Paired swaps in a nanobody designed against an Orchesella cincta metalloendopeptidase

Target, a metalloendopeptidase from Orchesella cincta: MEDNNARALIKEAASELQEILPCVKFWVWPKGRAPLKYKETFIHVMKSGNGCSSHVGKKPSGSQKMKLDSKCMKLGTIIHEMIHALGFHHEQSRPDRDDYVEVNFDNIREGKQNNFKKYDYNEVSTFGVPYNPKSITQYSSKAFSANGEPTILTINGKRISNSKRLQKTDIIKLKRMYKC

Starting nanobody, numbered sequentially along the chain: QVQLQESGGGLVQAGGSLRLSCAASGNIYDDYTGGWYRQAPGKERELVASINFLGNADYADSVKGRFTISRDNAKNTVYLQMNSLKPEDTAVYYCAAVDGLVLGLRPPEEKDYDYWGQGTQVTVSS

Here is the predicted structure of the unmutated complex.
């Protein structure tokens, strides 16, 4: 019986997402058998010792990995990772992010600078929704800090905290992505 | 090992109702996907209904509006309420389940179910 707490949290996260997005339903499938059909999204939950992560964006085929260590067992974290598996990128990777936030690359841990890369409009969609520093996918000012100083601030110099709940802007984007 | 036990089958007149139960026992997670399949004599086994762990259902076109799949997670039991039965519904009904750690956005197919019951006969007389 491996990690009943993780299964309970994933079920709760799926329930919350389904209430918001009734057209997005999650079905349990057998371990290790990927769907044969092109463009289907599958989420493989895996134990990890290295924090919480998932593949960002839709894959054309095959499973999306969602890696969780024991310190990531919080509902908000699981929802965040499931949103990535459903096809979302981080808010601060938006092409227009420099109008809203300032990234200080000098404060980012060595080898982590690519986590703050900006995509172009051919790679991601804003879904017609304004930038929201409170998005569930927005990095906090502490993300990847090498020295305890902010890695990202609003353009007005304000600190950004982690959101633990879907924002209205996040919900609108999800509904537009899945045509609910 | 996981075992599935069907009950509730039998003989019923056309227009009648039956309720099938599928009790899952053994080492099965309560987030399993459940399914009902049926096989009439001389035919391939076909999907009747599927249900996810949150109670969302998918139905074959031939039973929509007449059959209702439901579940009681505390009992690890899936039900199939069959109303307005027709002679064409005569078949052996099999329950099926899968409880892997993979989430998909559509129901599993027949080949994806790991656990199967032995079947229960439903006979609808005209």
């Amino acid at each position: 019986m491996e990690d009943n707490n993780a299964r309970a949290l994933i079920k709760e996260a799926a329930s919350e997402l389904q209430e918001i997005l009734p057209c997005v339903k999650f079905w349990v499938w057998p371990k290790g058998r990927a769907p044969l059909k092109y463009k289907e999204t599958f989420i493989h939950v895996m134990k990890s010792g290295n924090g919480c992560s998932s593949h960002v964006g839709k894959k054309p085929s095959g499973s999306q990995k969602m890696k969780l260590d024991s310190k990531c067992m919080k509902l908000g974290t699981i929802i965040h990772e499931m949103i990535h598996a459903l096809g979302f990128h981080h808010e601060q990777s938006r092409p227009d992010r420099d109008d809203y936030v300032e990234v200080n690359f000098d404060n980012i841990r060595e080898g982590k600078q690519n986590n703050f890369k900006k995509y172009d409009y051919n790679e991601v969609s804003t879904f017609g929704v304004p930038y929201n520093p409170k998005s569930i996918t927005q990095y906090s000012s502490k993300a990847f800090s090498a020295n305890g100083e902010p890695t990202i601030l609003t353009i007005n110099g304000k600190r950004i905290s982690n959101s633990k709940r879907l924002q209205k802007t996040d919900i609108i984007k999800l509904k537009r992505m899945y045509k609910c | 090992q996981v075992q599935l036990q069907e009950s509730g089958g039998g003989l019923v007149q056309a227009g009648g109702s039956l309720r099938l139960s599928c009790a899952a026992s053994g080492n099965i997670y309560d987030d399993y996907t459940g399914g009902w399949y049926r096989q009439a004599p001389g035919k391939e086994r076909e999907l009747v209904a599927s249900i996810n762990f949150l109670g969302n259902a998918d139905y074959a076109d031939s039973v929509k509006g007449r059959f209702t799949i439901s579940r009681d997670n505390a009992k690890n039991t899936v039900y199939l309420q069959m109303n307005s039965l027709k002679p064409e519904d005569t078949a052996v009904y099999y329950c099926a389940a899968v409880d892997g750690l993979v989430l998909g956005l559509r129901p599993p197919e027949e080949k994806d179910y790991d656990y199967w019951g032995q079947g229960t006969q439903v006979t609808v007389s005209s």

All structures were computed, and every effect on binding was judged from a model's assessment of the interface rather than measured.

The first mutant carried R106S and E109G in CDR3. Arg106 had formed a salt bridge with target Glu40 and lain against target Trp29, which Glu109 only grazed. The mutant was predicted to bind far worse than the starting design, which remained the baseline. It could not be placed reliably on the target, possibly because serine can replace neither arginine's charge nor its reach.

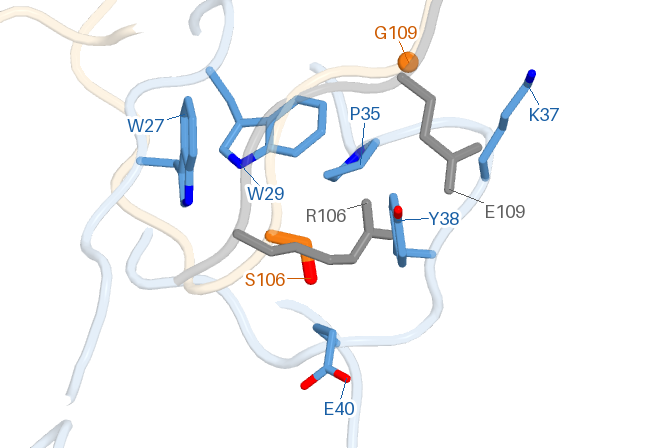
R106S and E109G near target Trp29, Tyr38 and Glu40, with old side chains in gray, new ones in orange and target residues in blue. Each close-up shows one of several predicted models, with close polar atoms joined by dashes; the text counts only contacts that most of the models share.

The second mutant combined D31Y in CDR1 with L105F in CDR3. Asp31 had paired with target Arg7 and touched Lys11 and Val28, while Leu105 had rested on target Phe26 and Leu86. This design scored above the baseline and replaced it. Tyr31 gave up the salt bridge but covered target Arg7, Ile10, Lys11 and Val28. Phe105 kept the leucine's partners and added target Val24, Thr41 and Ile43, although binder Leu103 lost touch with Phe26. The larger rings probably buried more nonpolar surface, but their contributions could not be separated.

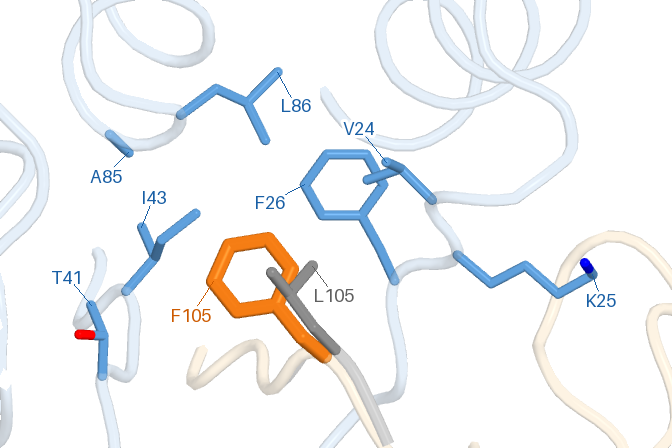
L105F among target Val24, Phe26, Thr41, Ile43 and Leu86.

V102F and E109G came next, both in CDR3. Val102 had sat among target Trp29, Pro35, Phe42 and His44, hydrogen-bonding to Trp29 through the backbone, and Glu109 now had a hydrogen bond to target Tyr38. The result fell far below the baseline, with no dependable binding geometry. Phenylalanine may have overfilled the valine's site, and glycine could not supply the side-chain bond.

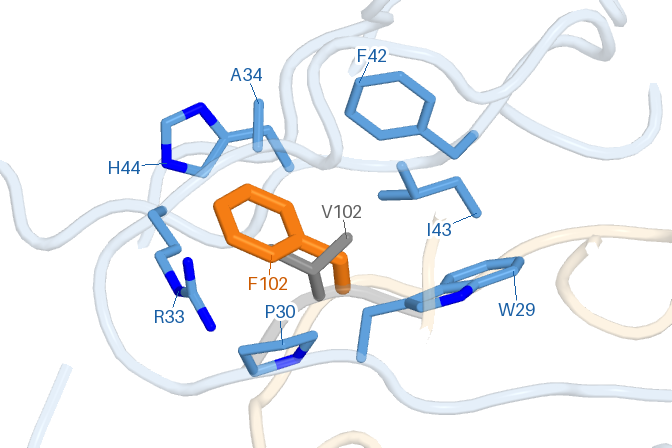
V102F beside target Trp29, Phe42 and His44.

D99S and D112N removed two negative charges from CDR3. Asp99 had only skimmed target Val28, Trp29 and Pro30, whereas Asp112 had touched Trp29 and Pro30 and hydrogen-bonded to target Tyr38. Predicted binding was much worse, and the complex was uncertain. Either aspartate may have helped to hold the loop in shape.

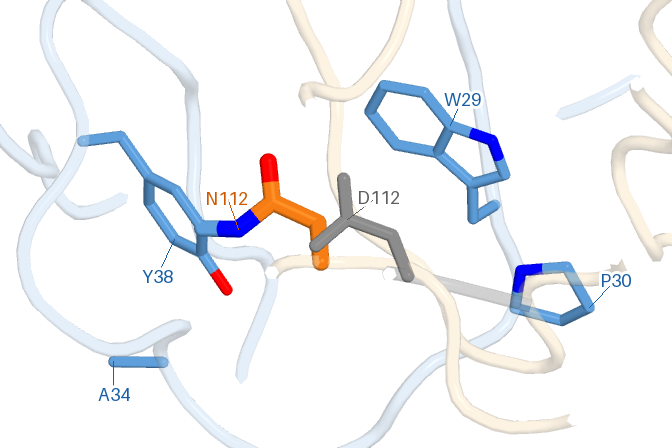
D112N near target Trp29, Pro30 and Tyr38.

Another mutant joined Y31D to D58L in CDR2. Tyr31 had covered target Arg7, Ile10, Lys11 and Val28, and Asp58 had adjoined target Trp27. It scored far below the baseline and gave no trustworthy complex. Because the starting design had docked with Asp31, suspicion fell partly on Leu58, though that swap was not tested alone.

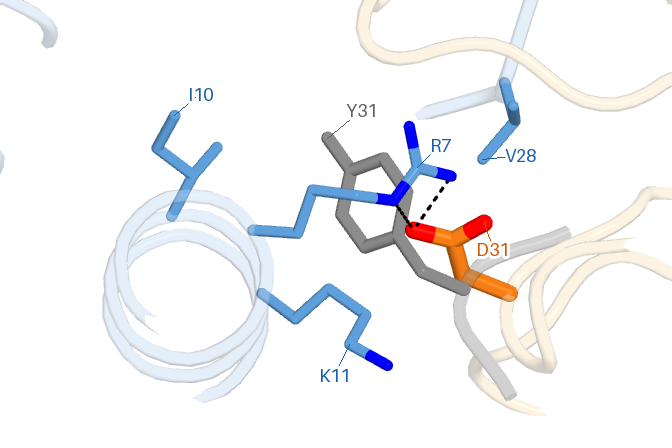
Y31D beside target Arg7, Ile10, Lys11 and Val28.

G104A and P107R altered two CDR3 residues at target Trp27, where Gly104 had made a backbone hydrogen bond and Pro107 a packing contact. The pair was predicted to bind worse. Both interactions survived, and Ala104 also reached target Trp29 and Pro35. Elsewhere, binder Asp58 gained a salt bridge with target Lys25, but the binder lost contacts from Thr33 to Val28 and Phe105 to Ile43, along with the Asp112 hydrogen bond to Tyr38. The added methyl group or the loss of proline's rigidity may have shifted the fit.

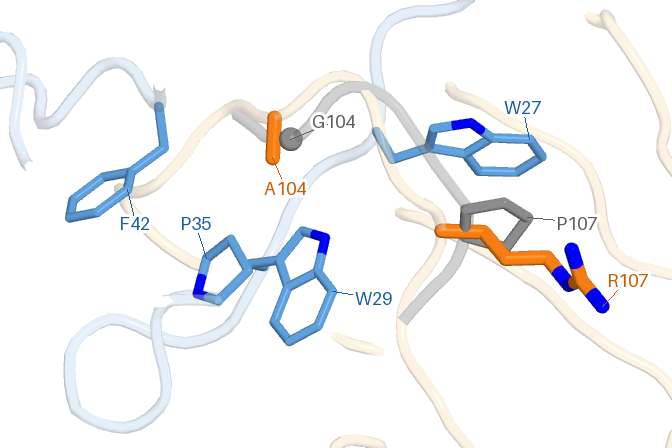
G104A and P107R near target Trp27, Trp29 and Pro35.

D30E in CDR1 was paired with L101I in CDR3. Asp30 had formed a salt bridge with target Lys11, and Leu101 had contacted target Arg7 and Val45, bonding to the latter backbone to backbone. Although both swaps were conservative, the mutant scored far below the baseline. Glu30 kept the salt bridge, but Ile101 lost the backbone bond and only brushed target Arg7, Ile43 and Val45. Isoleucine branches closer to the main chain, which may have hindered a close approach.

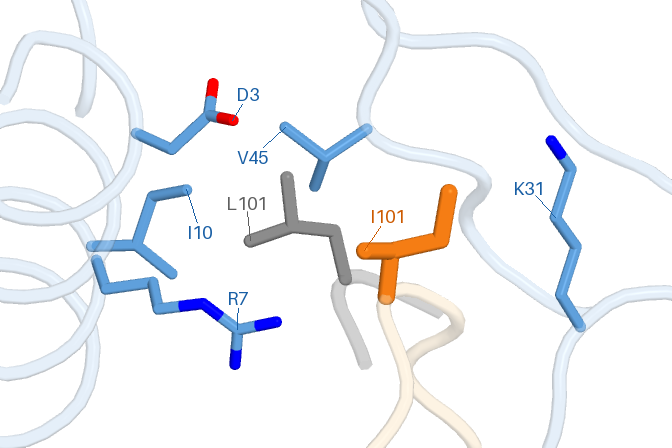
L101I near target Arg7, Ile10 and Val45.

L103G and P108A shortened two CDR3 side chains. Leu103 had lain against target Val28 and Ile43, with a backbone hydrogen bond to Ile43, and Pro108 had rested on target Trp29. Binding was predicted to be far worse, and no reliable arrangement emerged. The swaps removed nonpolar surface and probably loosened the loop.

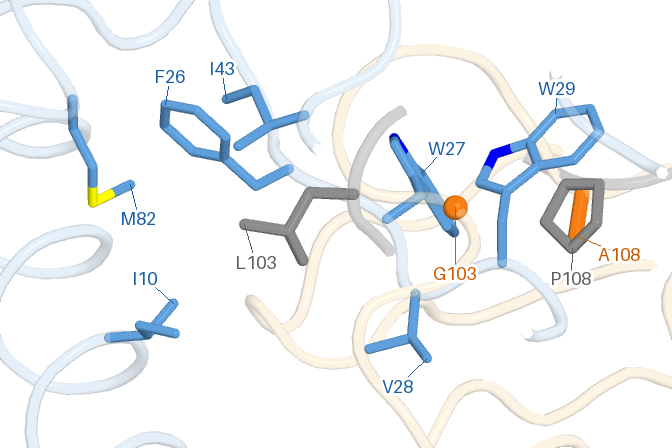
L103G and P108A, laid onto the baseline pose, near target Val28, Trp29 and Ile43.

D99N and D112E returned to the CDR3 aspartates, the first marginal to the interface and the second against target Trp29, Pro30 and Tyr38. This mutant landed far below the baseline, its position unresolved. Keeping the charge at 112 was therefore not enough in this pairing, so the length of that side chain, or Asp99 itself, may have mattered.

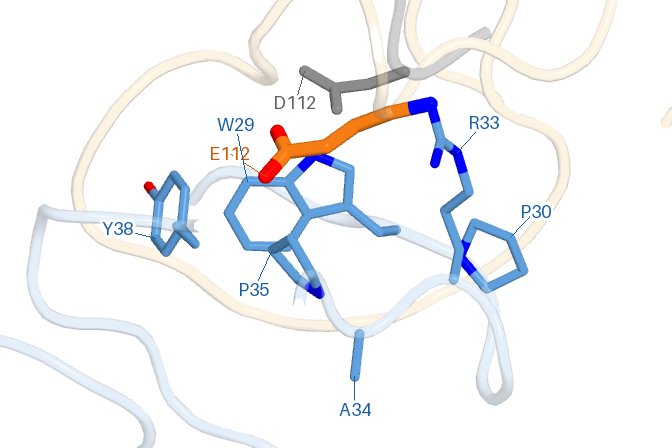
D112E near target Trp29, Pro30 and Tyr38.

G100R was then combined with L101I. In CDR3, Gly100 had lightly touched target Arg7, Val28 and Trp29, next to the Leu101 contacts with Arg7 and Val45. The design was predicted to bind much worse and had no credible docking. Ile101 had already appeared in an unfavorable mutant, and an arginine near target Arg7 could have added crowding and repulsion.

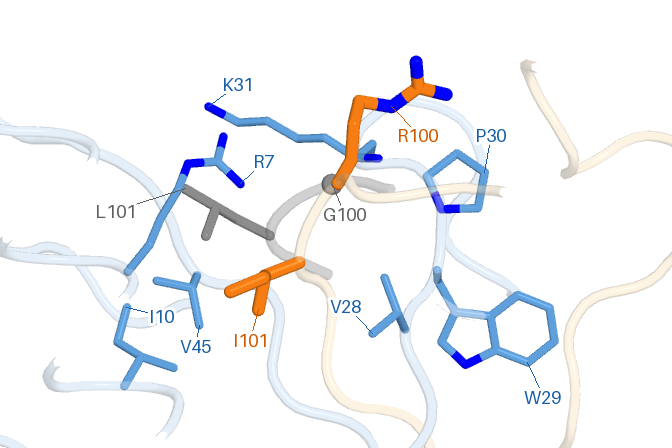
G100R and L101I near target Arg7, Val28, Trp29 and Val45.

L54Q in CDR2 accompanied D99Y in CDR3. Leu54 had leaned on Ala14 and Ser15 of a target helix, while Asp99 lay at the fringe of target Val28, Trp29 and Pro30. The mutant scored far below the baseline, without a settled pose. Glutamine may have suited the small helical patch poorly. Every mutant lacking Asp99 had also fared badly, which its sparse contacts did not explain.

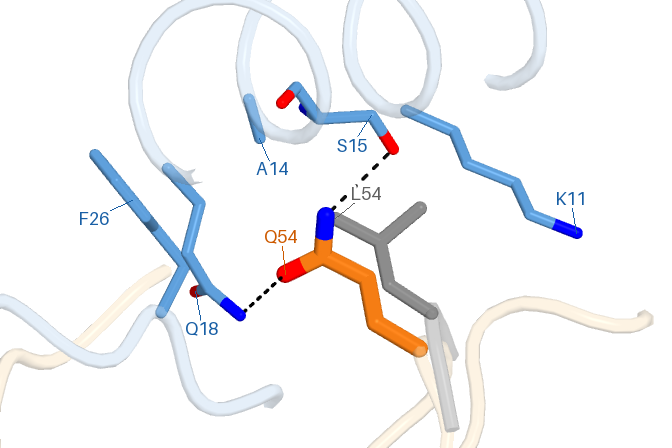
L54Q beside target Ala14, Ser15 and Gln18.

Y31F and D58Y removed the hydroxyl from the ring lying over target Arg7, Ile10, Lys11 and Val28, and enlarged the residue beside target Trp27. Predicted binding was far worse, with the nanobody's placement in doubt. As with Leu58, a larger, uncharged replacement for Asp58 may have fitted poorly, but position 31 had changed both times.

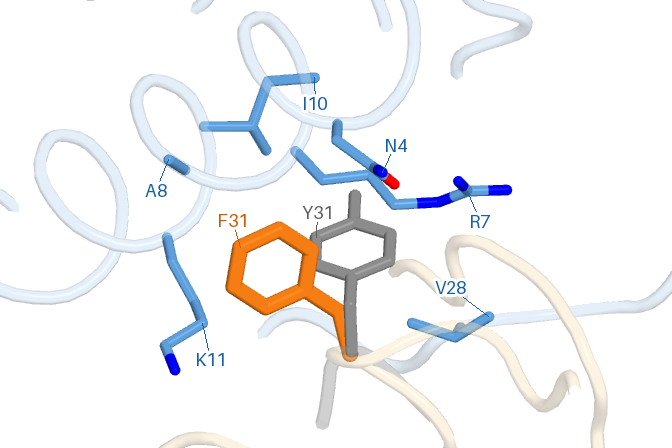
Y31F, laid onto the baseline pose, near target Arg7, Ile10, Lys11 and Val28.

F105N and R106V changed adjacent CDR3 residues. Phe105 had occupied the patch formed by target Val24, Phe26, Thr41, Ile43 and Leu86, and Arg106 had engaged target Trp29 and Glu40. The outcome was far below the baseline, and no convincing complex formed. Asparagine was probably too small and polar for that patch, and valine could not form the salt bridge.

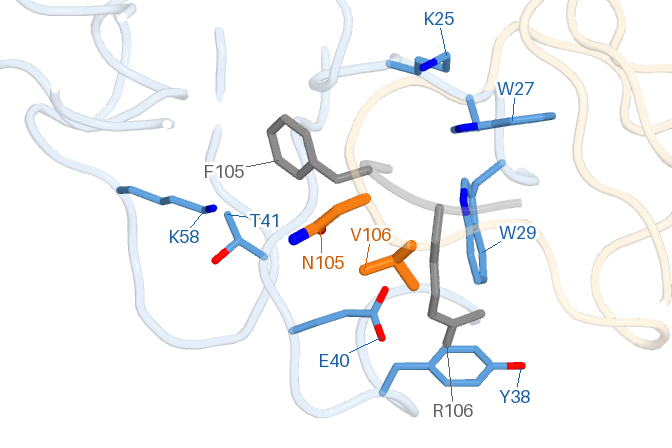
F105N and R106V, laid onto the baseline pose, near target Trp29, Glu40 and Thr41.

G104V and E109Y added bulk to CDR3, where Gly104 had bonded to the backbone of target Trp27 and Glu109 to target Tyr38. This pair was predicted to bind far worse and could not be positioned with confidence. Taken with the milder decline of the Ala104 mutant, the result suggested little room at 104, although the partner swaps differed.

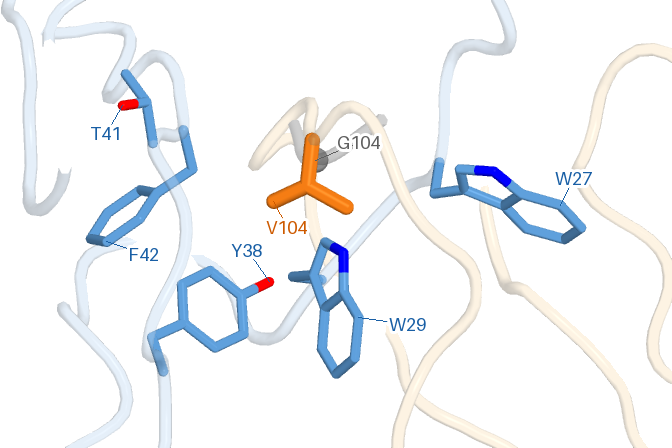
G104V near target Trp27, Trp29 and Phe42.

Y29S in CDR1 was made together with K111E in CDR3. Tyr29 had rested against target Arg7, and Lys111 had touched and hydrogen-bonded to target Tyr38. The mutant was predicted to bind better and became the baseline. Ser29 made only glancing contact with target Asn4 and Arg7, while Glu111 formed a salt bridge with target Lys37. Placing an acid near that lysine was a plausible source of the gain, though Ser29 may have contributed.

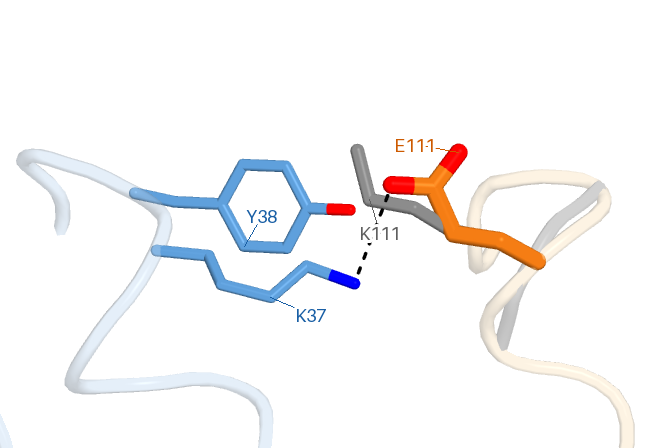
K111E beside target Lys37 and Tyr38.

T33F in CDR1 and P107H in CDR3 brought aromatic rings to target Trp27. Both original residues had touched it, and Thr33 had also contacted target Val28 and hydrogen-bonded to its backbone. The design scored far below the new baseline, with no reliable pose. Phenylalanine lacks threonine's hydroxyl, and either ring may have crowded the tryptophan.

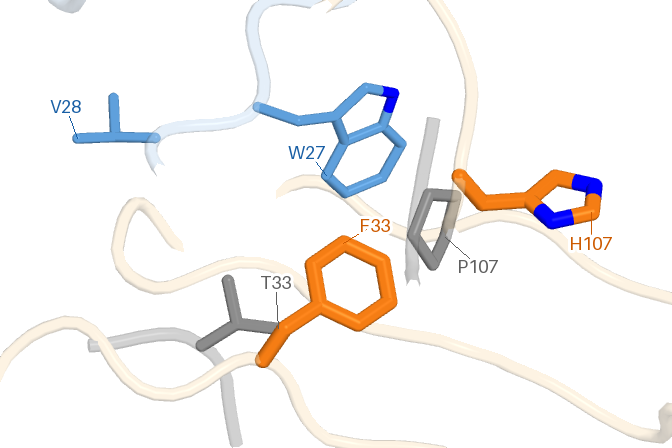
T33F and P107H beside target Trp27 and Val28.

S50I in CDR2 was paired with R106V. Ser50 had adjoined target Trp27, and Arg106 had lain along target Trp29 while pairing with Glu40. Much worse binding was predicted. Ile50 still touched Trp27, and Val106 kept the backbone hydrogen bond to Trp29, but the packing against that ring and the salt bridge were gone. Binder Asn56 and Asp112 also lost hydrogen bonds to target Gln18 and Tyr38. All mutants lacking Arg106 had now done poorly, consistent with a need for its length and charge.

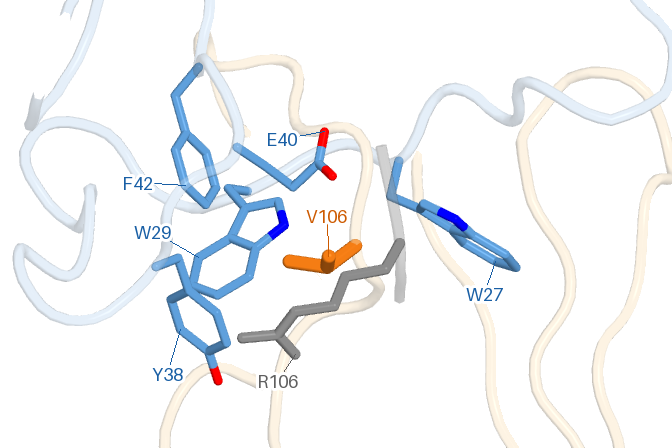
R106V near target Trp29 and Glu40.

T33A was combined with V102F. Thr33 had engaged target Trp27 and Val28, and Val102 had nestled among target Trp29, Pro30, Phe42 and His44. The mutant scored far below the baseline, and its binding mode was undetermined. Loss of the threonine hydroxyl and crowding by Phe102 were each consistent with the earlier mutants at those positions.

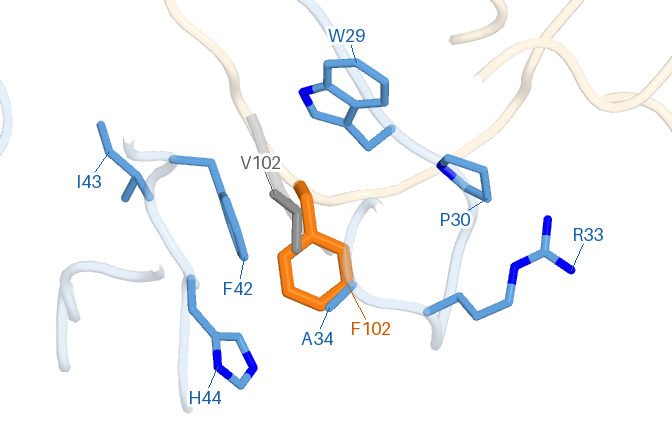
V102F among target Trp29, Pro30, Phe42 and His44.

The best design overall carried Y29S, D31Y, L105F and K111E. It was predicted to bind far better than the starting nanobody, and its interface was modelled with confidence.

Final nanobody: QVQLQESGGGLVQAGGSLRLSCAASGNISDYYTGGWYRQAPGKERELVASINFLGNADYADSVKGRFTISRDNAKNTVYLQMNSLKPEDTAVYYCAAVDGLVLGFRPPEEEDYDYWGQGTQVTVSS

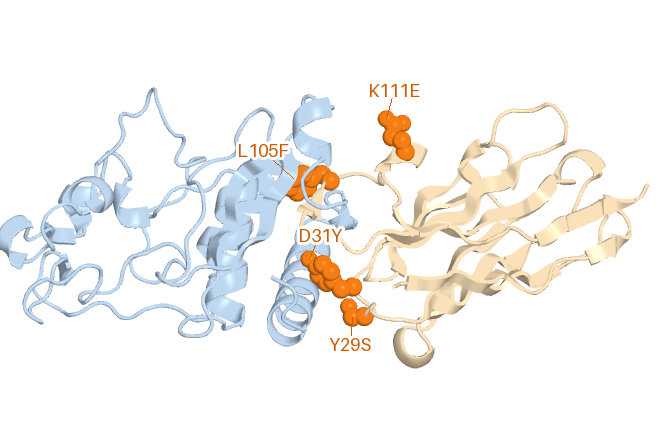
The final complex, with the target in pale blue, the nanobody in pale orange and the side chains that differ from the start as orange spheres.

Because all swaps came in pairs, preferences at single positions remained inferences. The predictions favored a CDR3 whose Leu101, Val102, Leu103 and Gly104 made backbone hydrogen bonds to target Val45, Trp29, Ile43 and Trp27, respectively. Aromatic side chains were favored at binder position 31, over target Arg7, Ile10 and Lys11, and at 105, against target Phe26 and Leu86. Around this core, the preferred design placed binder Arg106 against target Glu40, Asp30 against Lys11, and Glu111 and Asp112 against Lys37. It kept compact binder residues, Thr33, Ser50, Asp58 and Pro107, around target Trp27. The predictions disfavored extra bulk there or at binder positions 100, 102 and 104, isoleucine at 101, stripping the nonpolar side chains at 103 and 105, and replacing Asp99, Arg106, Glu109 or Asp112.